# Editing a nanobody against the sugar-specific transcriptional regulator TrmB

Target, TrmB from Halobacteria (possibly a single domain): MQRPIQSNSPSGTGLSTMPADLESPRAKLVYLYLSTQGDASITDLQNGLEMKKLSLYSILGTLRERGLVDQDAERYRIA

Starting nanobody, numbered sequentially like the target: DVQLQASGGGSVQAGGSLRLSCVASQNIRNFITFGWYRQVPGSQRERVALILNDVKDYAGSVEGRFTISRDNAKNSIYLQMNNLKPEDSAVYYCRAGGPDSYWGQGTQVTVSS

Predicted complex (target, then binder):
């Protein structure tokens, strides 16, 4: 589990907080969509990124395991 | 009230190149994602490329040959298509996405052997 060196100093939200070691373009797209929108439901992500829900759940699960995304009910946001 | 104008289609021999353009009537920062799609008669529309900020994703059949890009100053999204093959022949559509989605008119690409 990677921890940022600076906890909450980066004022440039979104891309400035994306981990450099995200390798999958689709994982990057999910992360960036959330950082741009603030939070999103699975349906919002499906519509905005045109990804299948099964793929989105898999990507979101990985992002949650890494501590990069939080889930509250059916909404996801950057941790 | 959002208009997307796609252009740049045409006929080209296999191995050739084309560049598609999509111009938005509104500031493209109002949208989250942009994509290019293509459709052959009798088939479902297929996503070819997607861009969000600087992150890009491509269909496997075009990866390495096609490049999506954006120019915020010109309110434009592009698709550079290199090493074209007959199977790339289709009507190409641009899409702007976010909470709502908007589609451009198609532009025909025809690649002859």
């Amino acid at each position: 589990m990677q921890r940022p060196i600076q906890s909450n100093s980066p004022s440039g939200t979104g891309l400035s907080t994306m981990p450099a070691d995200l390798e999958s373009p689709r994982a990057k797209l999910v992360y960036l969509y959330l950082s741009t929108q603030g939070d999103a439901s699975i349906t919002d992500l499906q519509n905005g990124l045109e990804m299948k829900k099964l793929s989105l759940y898999s990507i979101l699960g990985t992002l949650r395991e890494r501590g990069l995304v939080d889930q509250d009910a059916e909404r996801y946001r950057i941790a | 009230d959002v208009q997307l104008q796609a252009s740049g289609g045409g006929s080209v021999q296999a191995g050739g190149s084309l560049r598609l353009s999509c111009v938005a009537s509104q500031n493209i920062r109002n949208f989250i994602t942009f994509g290019w799609y293509r459709q052959v008669p009798g088939s479902q529309r297929e996503r070819v490329a997607l861009i969000l900020n600087d992150v890009k994703d491509y269909a496997g059949s075009v990866e390495g040959r096609f490049t999506i890009s954006r120019d915020n100053a010109k309110n434009s999204i592009y698709l550079q298509m290199n090493n074209l093959k007959p199977e790339d022949s289709a009507v190409y559509y641009c899409r702007a996405g976010g909470p709502d989605s908007y589609w451009g008119q198609g532009t025909q690409v025809t690649v002859s052997s």

All structures and binding effects here come from computational prediction, not from laboratory tests.

## The CDR2 and CDR3 loops

The first candidate makes the binder edits Lys56Leu and Gly98His. Lys56 grazes target Pro25, and Gly98 grazes target Tyr33 and Gly48. Following these edits, predicted binding is reduced, and the starting sequence remains the working design. No reliable pose emerges, perhaps because histidine needs room that glycine does not.

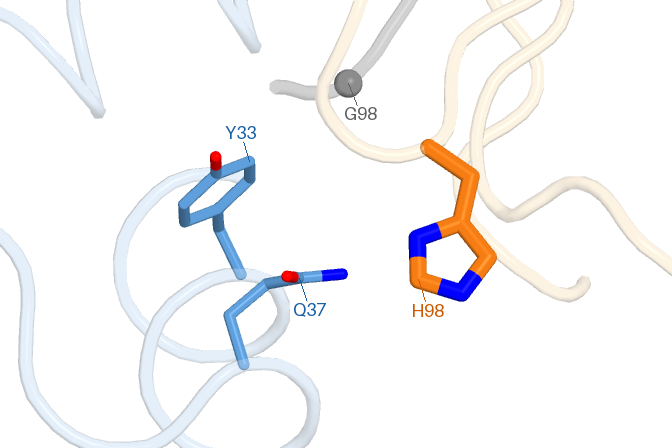
Gly98His near target Tyr33 and Gln37, with the old side chain gray, the new one orange and target residues blue. Only one of the repeated predictions is pictured each time, with dashes for its possible hydrogen bonds; the description keeps to bonds found in a majority of the models.

Val55Tyr alters a CDR2 residue lying against target Lys28, Leu29 and Leu32, while Ser101Asn alters a CDR3 residue with no lasting contact. This variant is predicted to bind far more strongly and becomes the working design. Tyr55 meets the same residues as valine, plausibly covering more of their nonpolar surface, and Asn101 brushes target Asn47. Binder Asn53 gains a hydrogen bond to target Thr36, and binder Ile32 and Thr33 add packing. Target Arg26 loses both its salt bridge with binder Asp57 and its unfavorable proximity to binder Arg47.

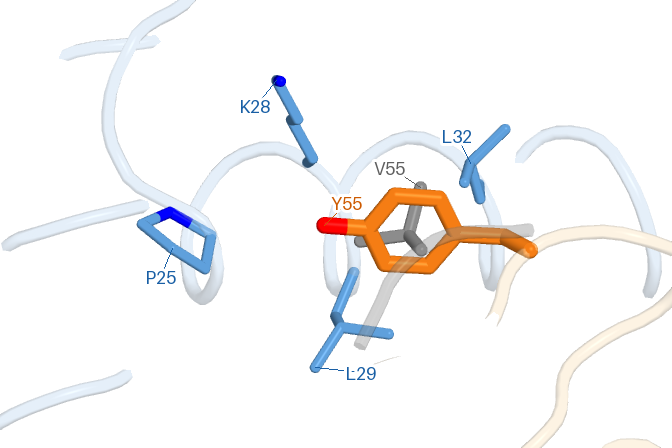
Val55Tyr beside target Pro25, Lys28, Leu29 and Leu32.

Leu52Glu replaces a side chain resting on target Leu32 and Tyr33, and Asn101Ser reverses the edit beside target Asn47. If both are made, the binder is expected to bind far worse. No dependable pose is found, probably because a carboxylate is costly to bury against a hydrophobic surface.

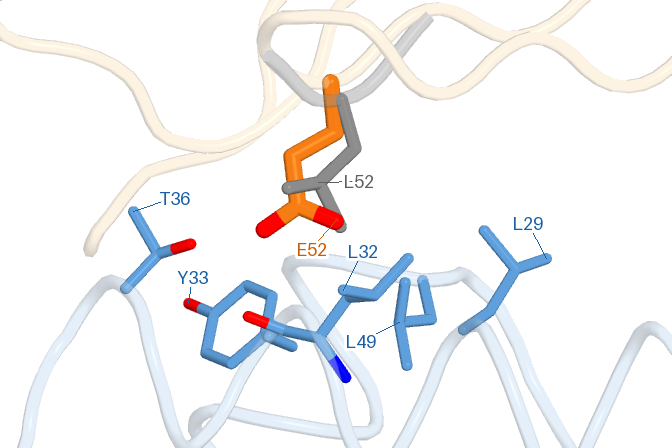
Leu52Glu, overlaid on the earlier pose, near target Leu29, Leu32 and Tyr33.

Next come Leu50Thr and Gly98Arg. Leu50 packs against target Leu29, and Gly98 skims target Tyr33, Asp44, Asn47 and Gly48. Given these edits, the binder will likely bind much worse. Its placement is uncertain; threonine offers less hydrophobic surface, and arginine may be too bulky.

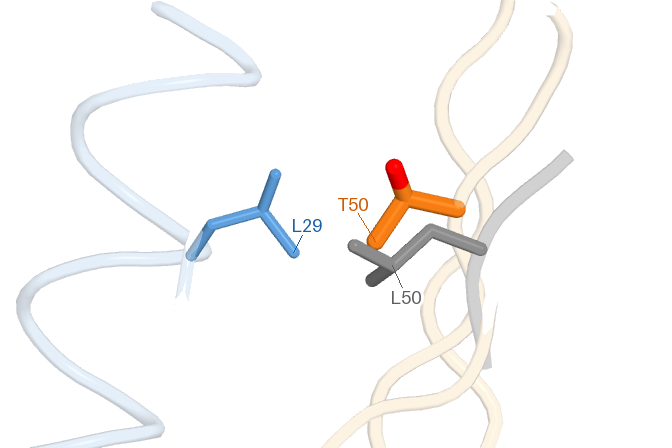
Leu50Thr beside target Leu29.

Leu52Ile reshapes the contact with target Leu32 and Tyr33, and Asn53Gln lengthens the amide bonded to target Thr36. Against the working design, this variant binds tighter in the prediction, and both edits are kept. Ile52 rests on Leu32, while Gln53 retains Thr36 and also hydrogen-bonds to the target's Leu15 backbone, a longer reach that may explain the gain. New hydrogen bonds also join binder Arg95 to the target's Gly48 backbone, and the binder's Gly98 backbone to target Tyr33.

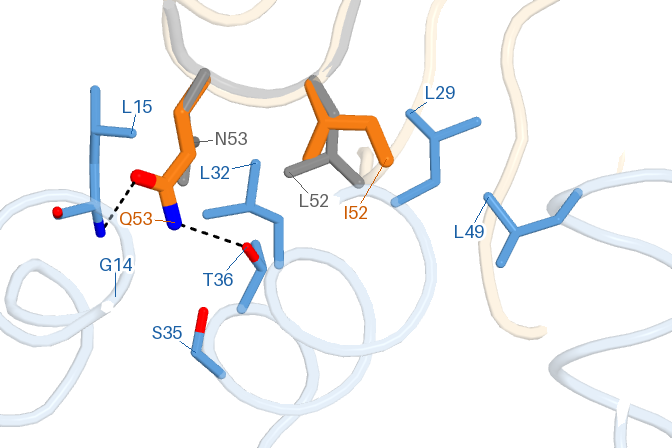
Leu52Ile and Asn53Gln, with the old binder overlaid on the new pose, near target Leu15, Leu32 and Thr36.

Ile52Phe puts a ring at the contact with target Leu32, and Asp54Thr changes a residue just touching target Leu15. Following these edits, predicted binding drops sharply, with no trustworthy pose. Position 52 may have room for an aliphatic chain but not a ring.

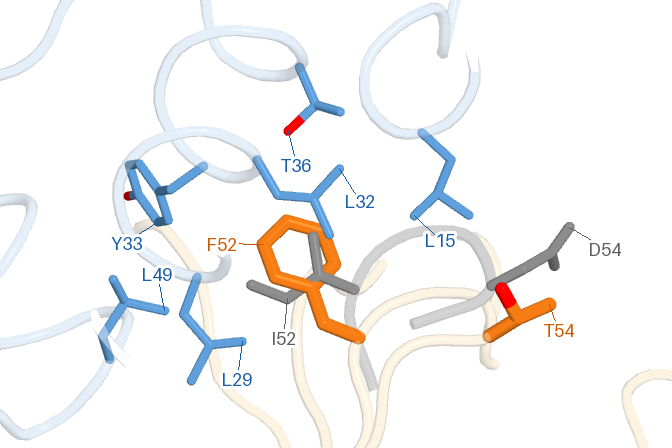
Ile52Phe and Asp54Thr near target Leu15, Leu29, Leu32 and Tyr33.

## CDR1 and the surface along the target's helix

Ile32Trp enlarges the CDR1 residue nestled against target Tyr33, Thr36 and Gln37. It comes with Pro99Leu, at a residue lightly touching target Tyr33 and Gln37. The variant is modelled as binding far less strongly and has no settled pose. Two larger side chains may crowd the same stretch of helix.

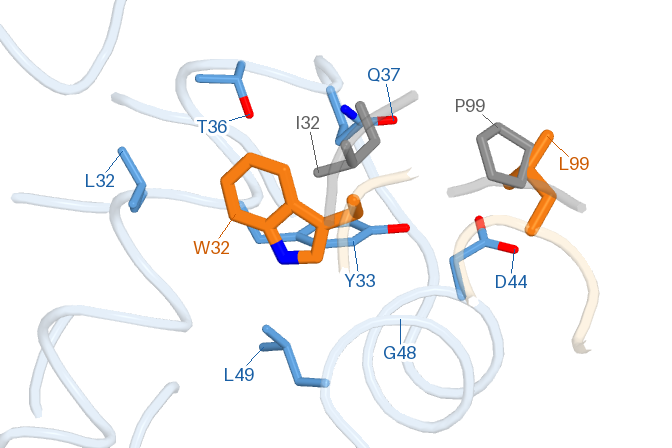
Ile32Trp and Pro99Leu near target Tyr33, Thr36 and Gln37.

Ile52Leu and Tyr55Val restore the original residues, where Ile52 contacts target Leu32 and Tyr55 covers target Lys28, Leu29 and Leu32. If both are made, predicted binding is far worse. Val55 keeps those partners and Leu52 adds target Leu29 and Tyr33, but binder Gln53 loses its bond to target Leu15. How fully the patch is covered may matter more than which residues are touched.

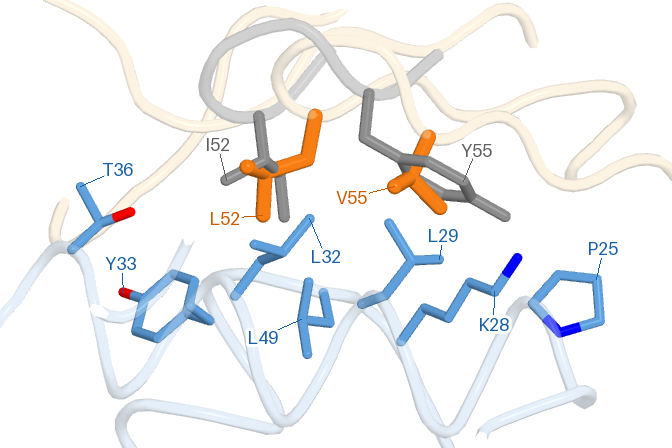
Tyr55Val and Ile52Leu near target Lys28, Leu29, Leu32 and Tyr33.

Ile32Pro alters the contact with target Tyr33, Thr36 and Gln37, and Tyr55Trp enlarges the ring over target Lys28, Leu29 and Leu32. With these edits, the binder will likely bind much worse. The pose is unresolved; proline could distort CDR1, or tryptophan could overfill its site.

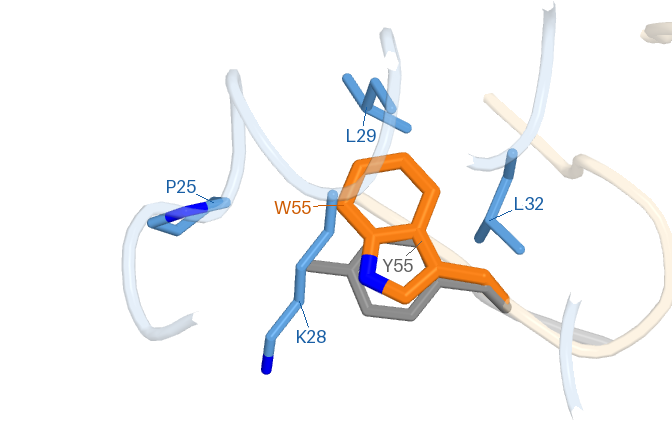
Tyr55Trp, overlaid on the earlier pose, near target Lys28, Leu29 and Leu32.

Ile32Leu moves the branch point of that same CDR1 side chain, and Asp57Glu extends a residue lying on target Leu29. Compared with the working design, the variant is predicted to be a far weaker binder. No reliable pose forms, and the contacts do not explain why such conservative edits cost so much.

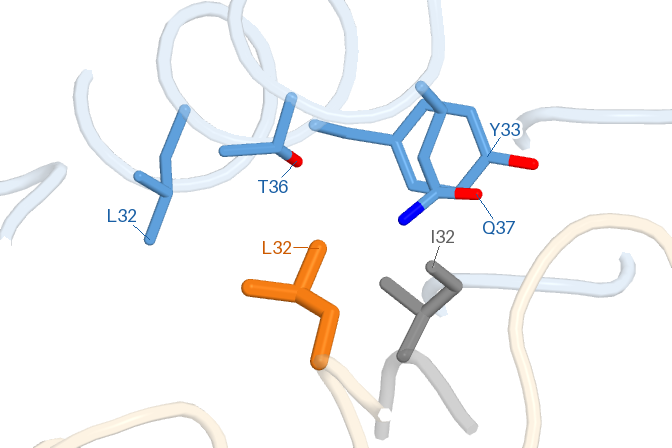
Ile32Leu near target Tyr33, Thr36 and Gln37.

Leu50Ile and Tyr55Glu both change residues touching target Leu29, with Tyr55 also covering target Lys28 and Leu32. Following these edits, computed binding is greatly reduced and the pose is uncertain. Glutamate could in principle pair with Lys28, but it probably suits the neighboring leucines poorly.

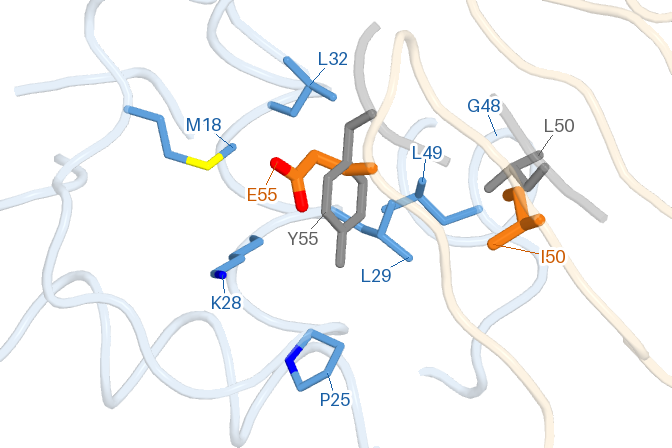
Tyr55Glu and Leu50Ile near target Lys28, Leu29 and Leu32.

## The target's Asn47–Glu50 segment and neighboring contacts

Leu50Pro alters the contact with target Leu29, and Arg95Leu removes the CDR3 side chain hydrogen-bonded to the backbone of target Asn47 and Gly48. This variant is predicted to bind less strongly. It docks differently, with Pro50 on Leu29 and Leu95 on target Leu32, suggesting that arginine's bonds help set the binder's orientation.

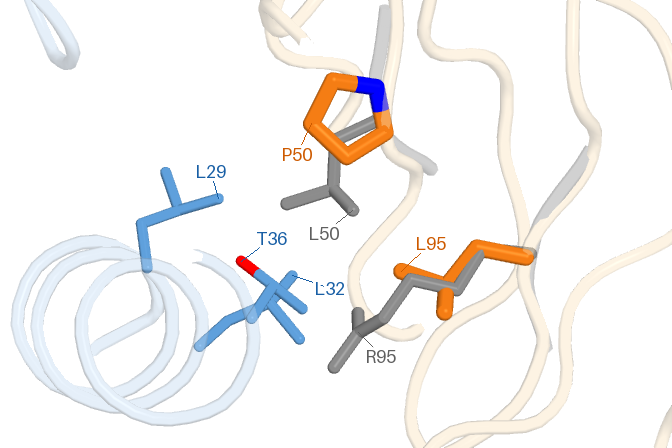
Arg95Leu and Leu50Pro, with the old binder overlaid on the new pose, near target Leu29, Leu32 and Thr36.

Thr33Val removes a hydroxyl from a CDR1 residue lying against target Tyr33, and Asp100Arg reverses a CDR3 charge that has no persistent partner. If both are made, the binder is expected to bind better, and this becomes the working design. Val33 only grazes target Gly48, and Arg100 makes no stable contact. The benefit may be indirect: framework Arg47 gains a salt bridge with target Glu50, and binder Asn101 hydrogen-bonds to the target's Asn47 backbone.

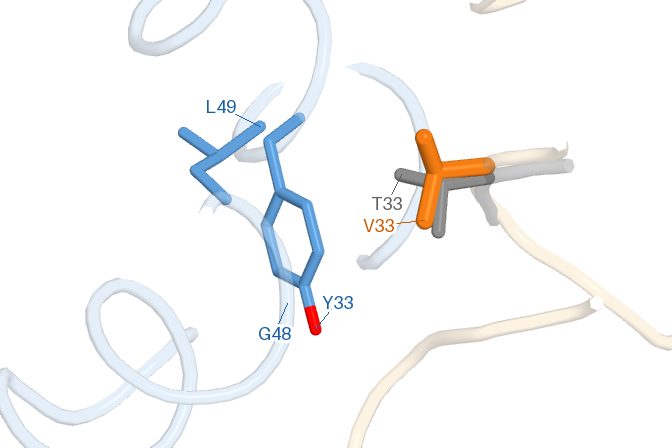
Thr33Val near target Tyr33, Gly48 and Leu49.

Leu50Ser shortens the side chain against target Leu29, and Gly98Ile adds bulk where the binder's backbone bonds to target Tyr33. Given these edits, the binder will likely bind far worse. No convincing pose appears, consistent with lost hydrophobic packing, a crowded CDR3, or both.

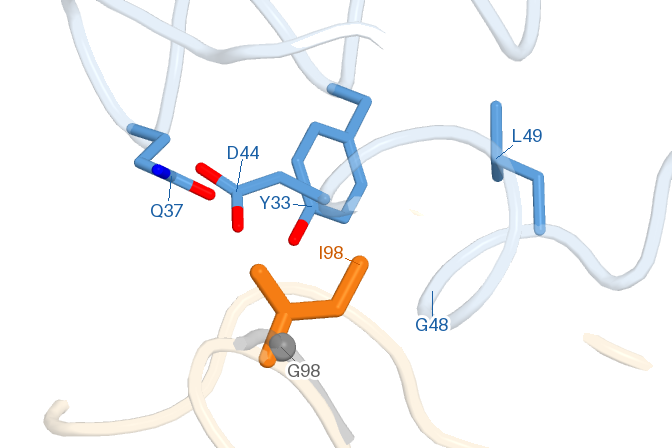
Gly98Ile, overlaid on the earlier pose, near target Tyr33, Gln37 and Gly48.

Val33Leu enlarges the residue skimming target Gly48, and Gly98Glu places an acid at the backbone contact with target Tyr33. Relative to the working design, predicted binding is much weaker, and the binder cannot be placed reliably. Both positions may lie too close to the target for longer side chains.

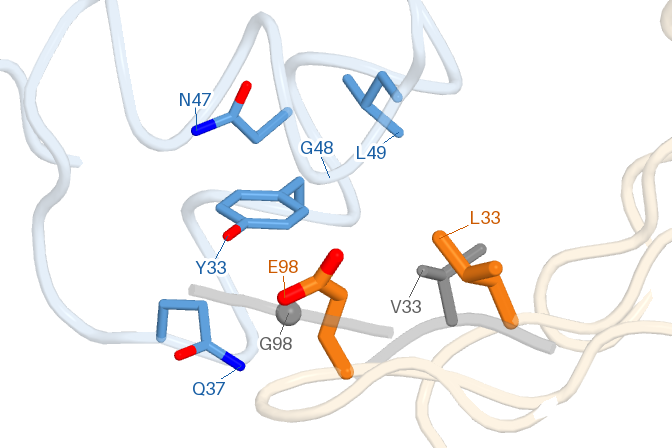
Gly98Glu and Val33Leu near target Tyr33, Asn47 and Gly48.

## Packing and polar contacts across the loops

Ile52Leu and Tyr55Val are applied to the present working design, where Ile52 contacts target Leu29, Leu32 and Tyr33, and Tyr55 covers target Lys28, Leu29 and Leu32. Following these edits, predicted binding falls steeply. Both positions keep their partners, but framework Tyr37 and Arg47 lose their bonds to target Glu50, which pairs with binder Arg45 instead. Binder Arg47 again approaches the like-charged target Arg26, and binder Gln53 loses a hydrogen bond to target Ser35. CDR2 packing thus appears to influence how the whole binder sits.

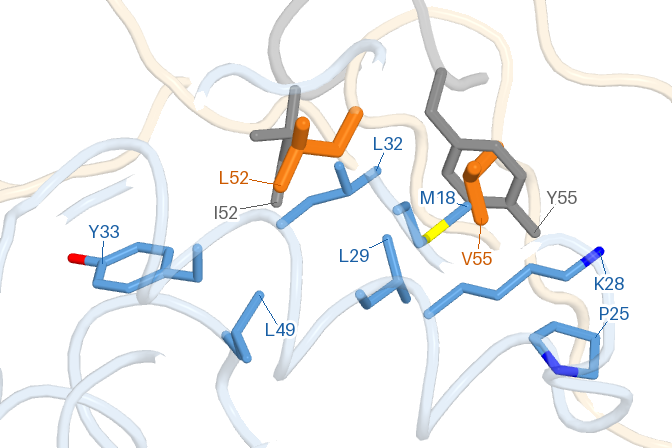
Tyr55Val and Ile52Leu near target Lys28, Leu29, Leu32 and Tyr33.

Ile32Leu changes the side chain against target Tyr33, Thr36 and Gln37, and Asp54Tyr enlarges the residue grazing target Leu15. The variant is computed to bind far less strongly. Leucine keeps the same partners, while Tyr54 only brushes target Pro10, Gly12, Leu15 and Met18. Binder Trp103 now meets target Glu50, but the Arg47 salt bridge to it and the Gln53 bond to target Ser35 disappear, which may outweigh those additions.

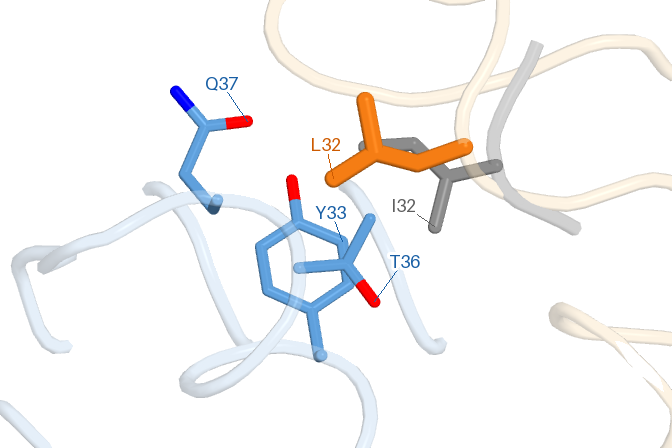
Ile32Leu near target Tyr33, Thr36 and Gln37.

Asp54Glu extends the residue near target Leu15. Arg95Gly removes a side chain that bonds to the backbone of target Asn47 and Gly48 and forms a salt bridge with target Glu50. If both are made, predicted binding is much worse. No stable pose is identified, most likely because glycine can replace none of arginine's interactions.

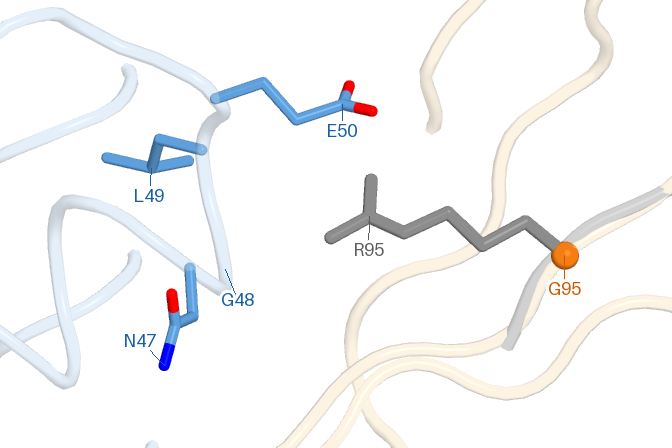
Arg95Gly, overlaid on the earlier pose, near target Asn47, Gly48 and Glu50.

Ile32Lys and Gly98Lys add positive charges where Ile32 meets target Tyr33, Thr36 and Gln37 and the Gly98 backbone bonds to that tyrosine. With them, the binder will likely bind far worse. The pose is again uncertain, and long, charged side chains probably fit poorly at these close contacts.

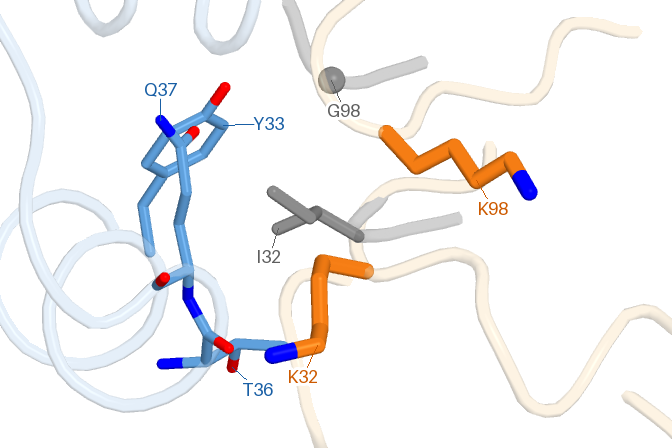
Ile32Lys and Gly98Lys, overlaid on the earlier pose, near target Tyr33, Thr36 and Gln37.

## The whole interface

The best design carries Thr33Val, Leu52Ile, Asn53Gln, Val55Tyr, Asp100Arg and Ser101Asn. It has a confidently modelled interface and is predicted to bind far better than the starting nanobody.

Final sequence: DVQLQASGGGSVQAGGSLRLSCVASQNIRNFIVFGWYRQVPGSQRERVALIIQDYKDYAGSVEGRFTISRDNAKNSIYLQMNNLKPEDSAVYYCRAGGPRNYWGQGTQVTVSS

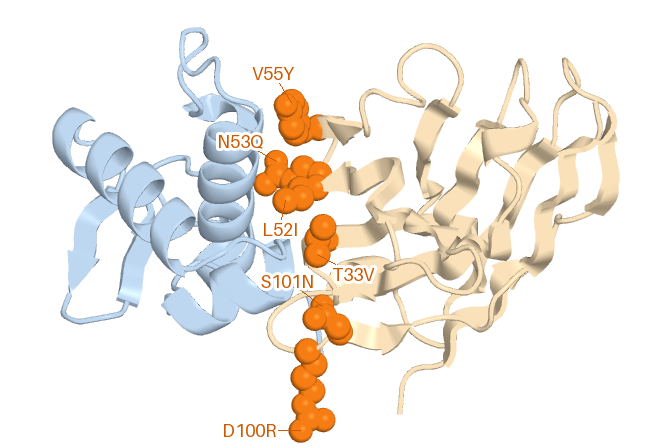
The final complex, with the target pale blue, the binder pale orange and side chains that differ from the start as orange spheres.

Because edits come in pairs, individual preferences are inferences. The predictions favor close hydrophobic coverage of the target's helix from Lys28 to Gln37: leucine at binder position 50, isoleucine at 32 and 52, and tyrosine at 55, with Asp57 and Pro99 alongside. Glutamine at 53 supplies hydrogen bonds to target Leu15, Ser35 and Thr36.

At the target's Asn47–Glu50 segment, the predictions favor arginine at binder positions 47 and 95, which both bond to the backbone and pair with Glu50, supported by binder Tyr37 and Asn101. They also favor a compact residue at binder position 33 and glycine at 98.

Changes to avoid, on this computed evidence, are charges on the hydrophobic patch, larger rings at binder positions 32, 52 or 55, any of the tested side chains at 98, and loss of Arg95. Even swaps between leucine and isoleucine should not be assumed neutral.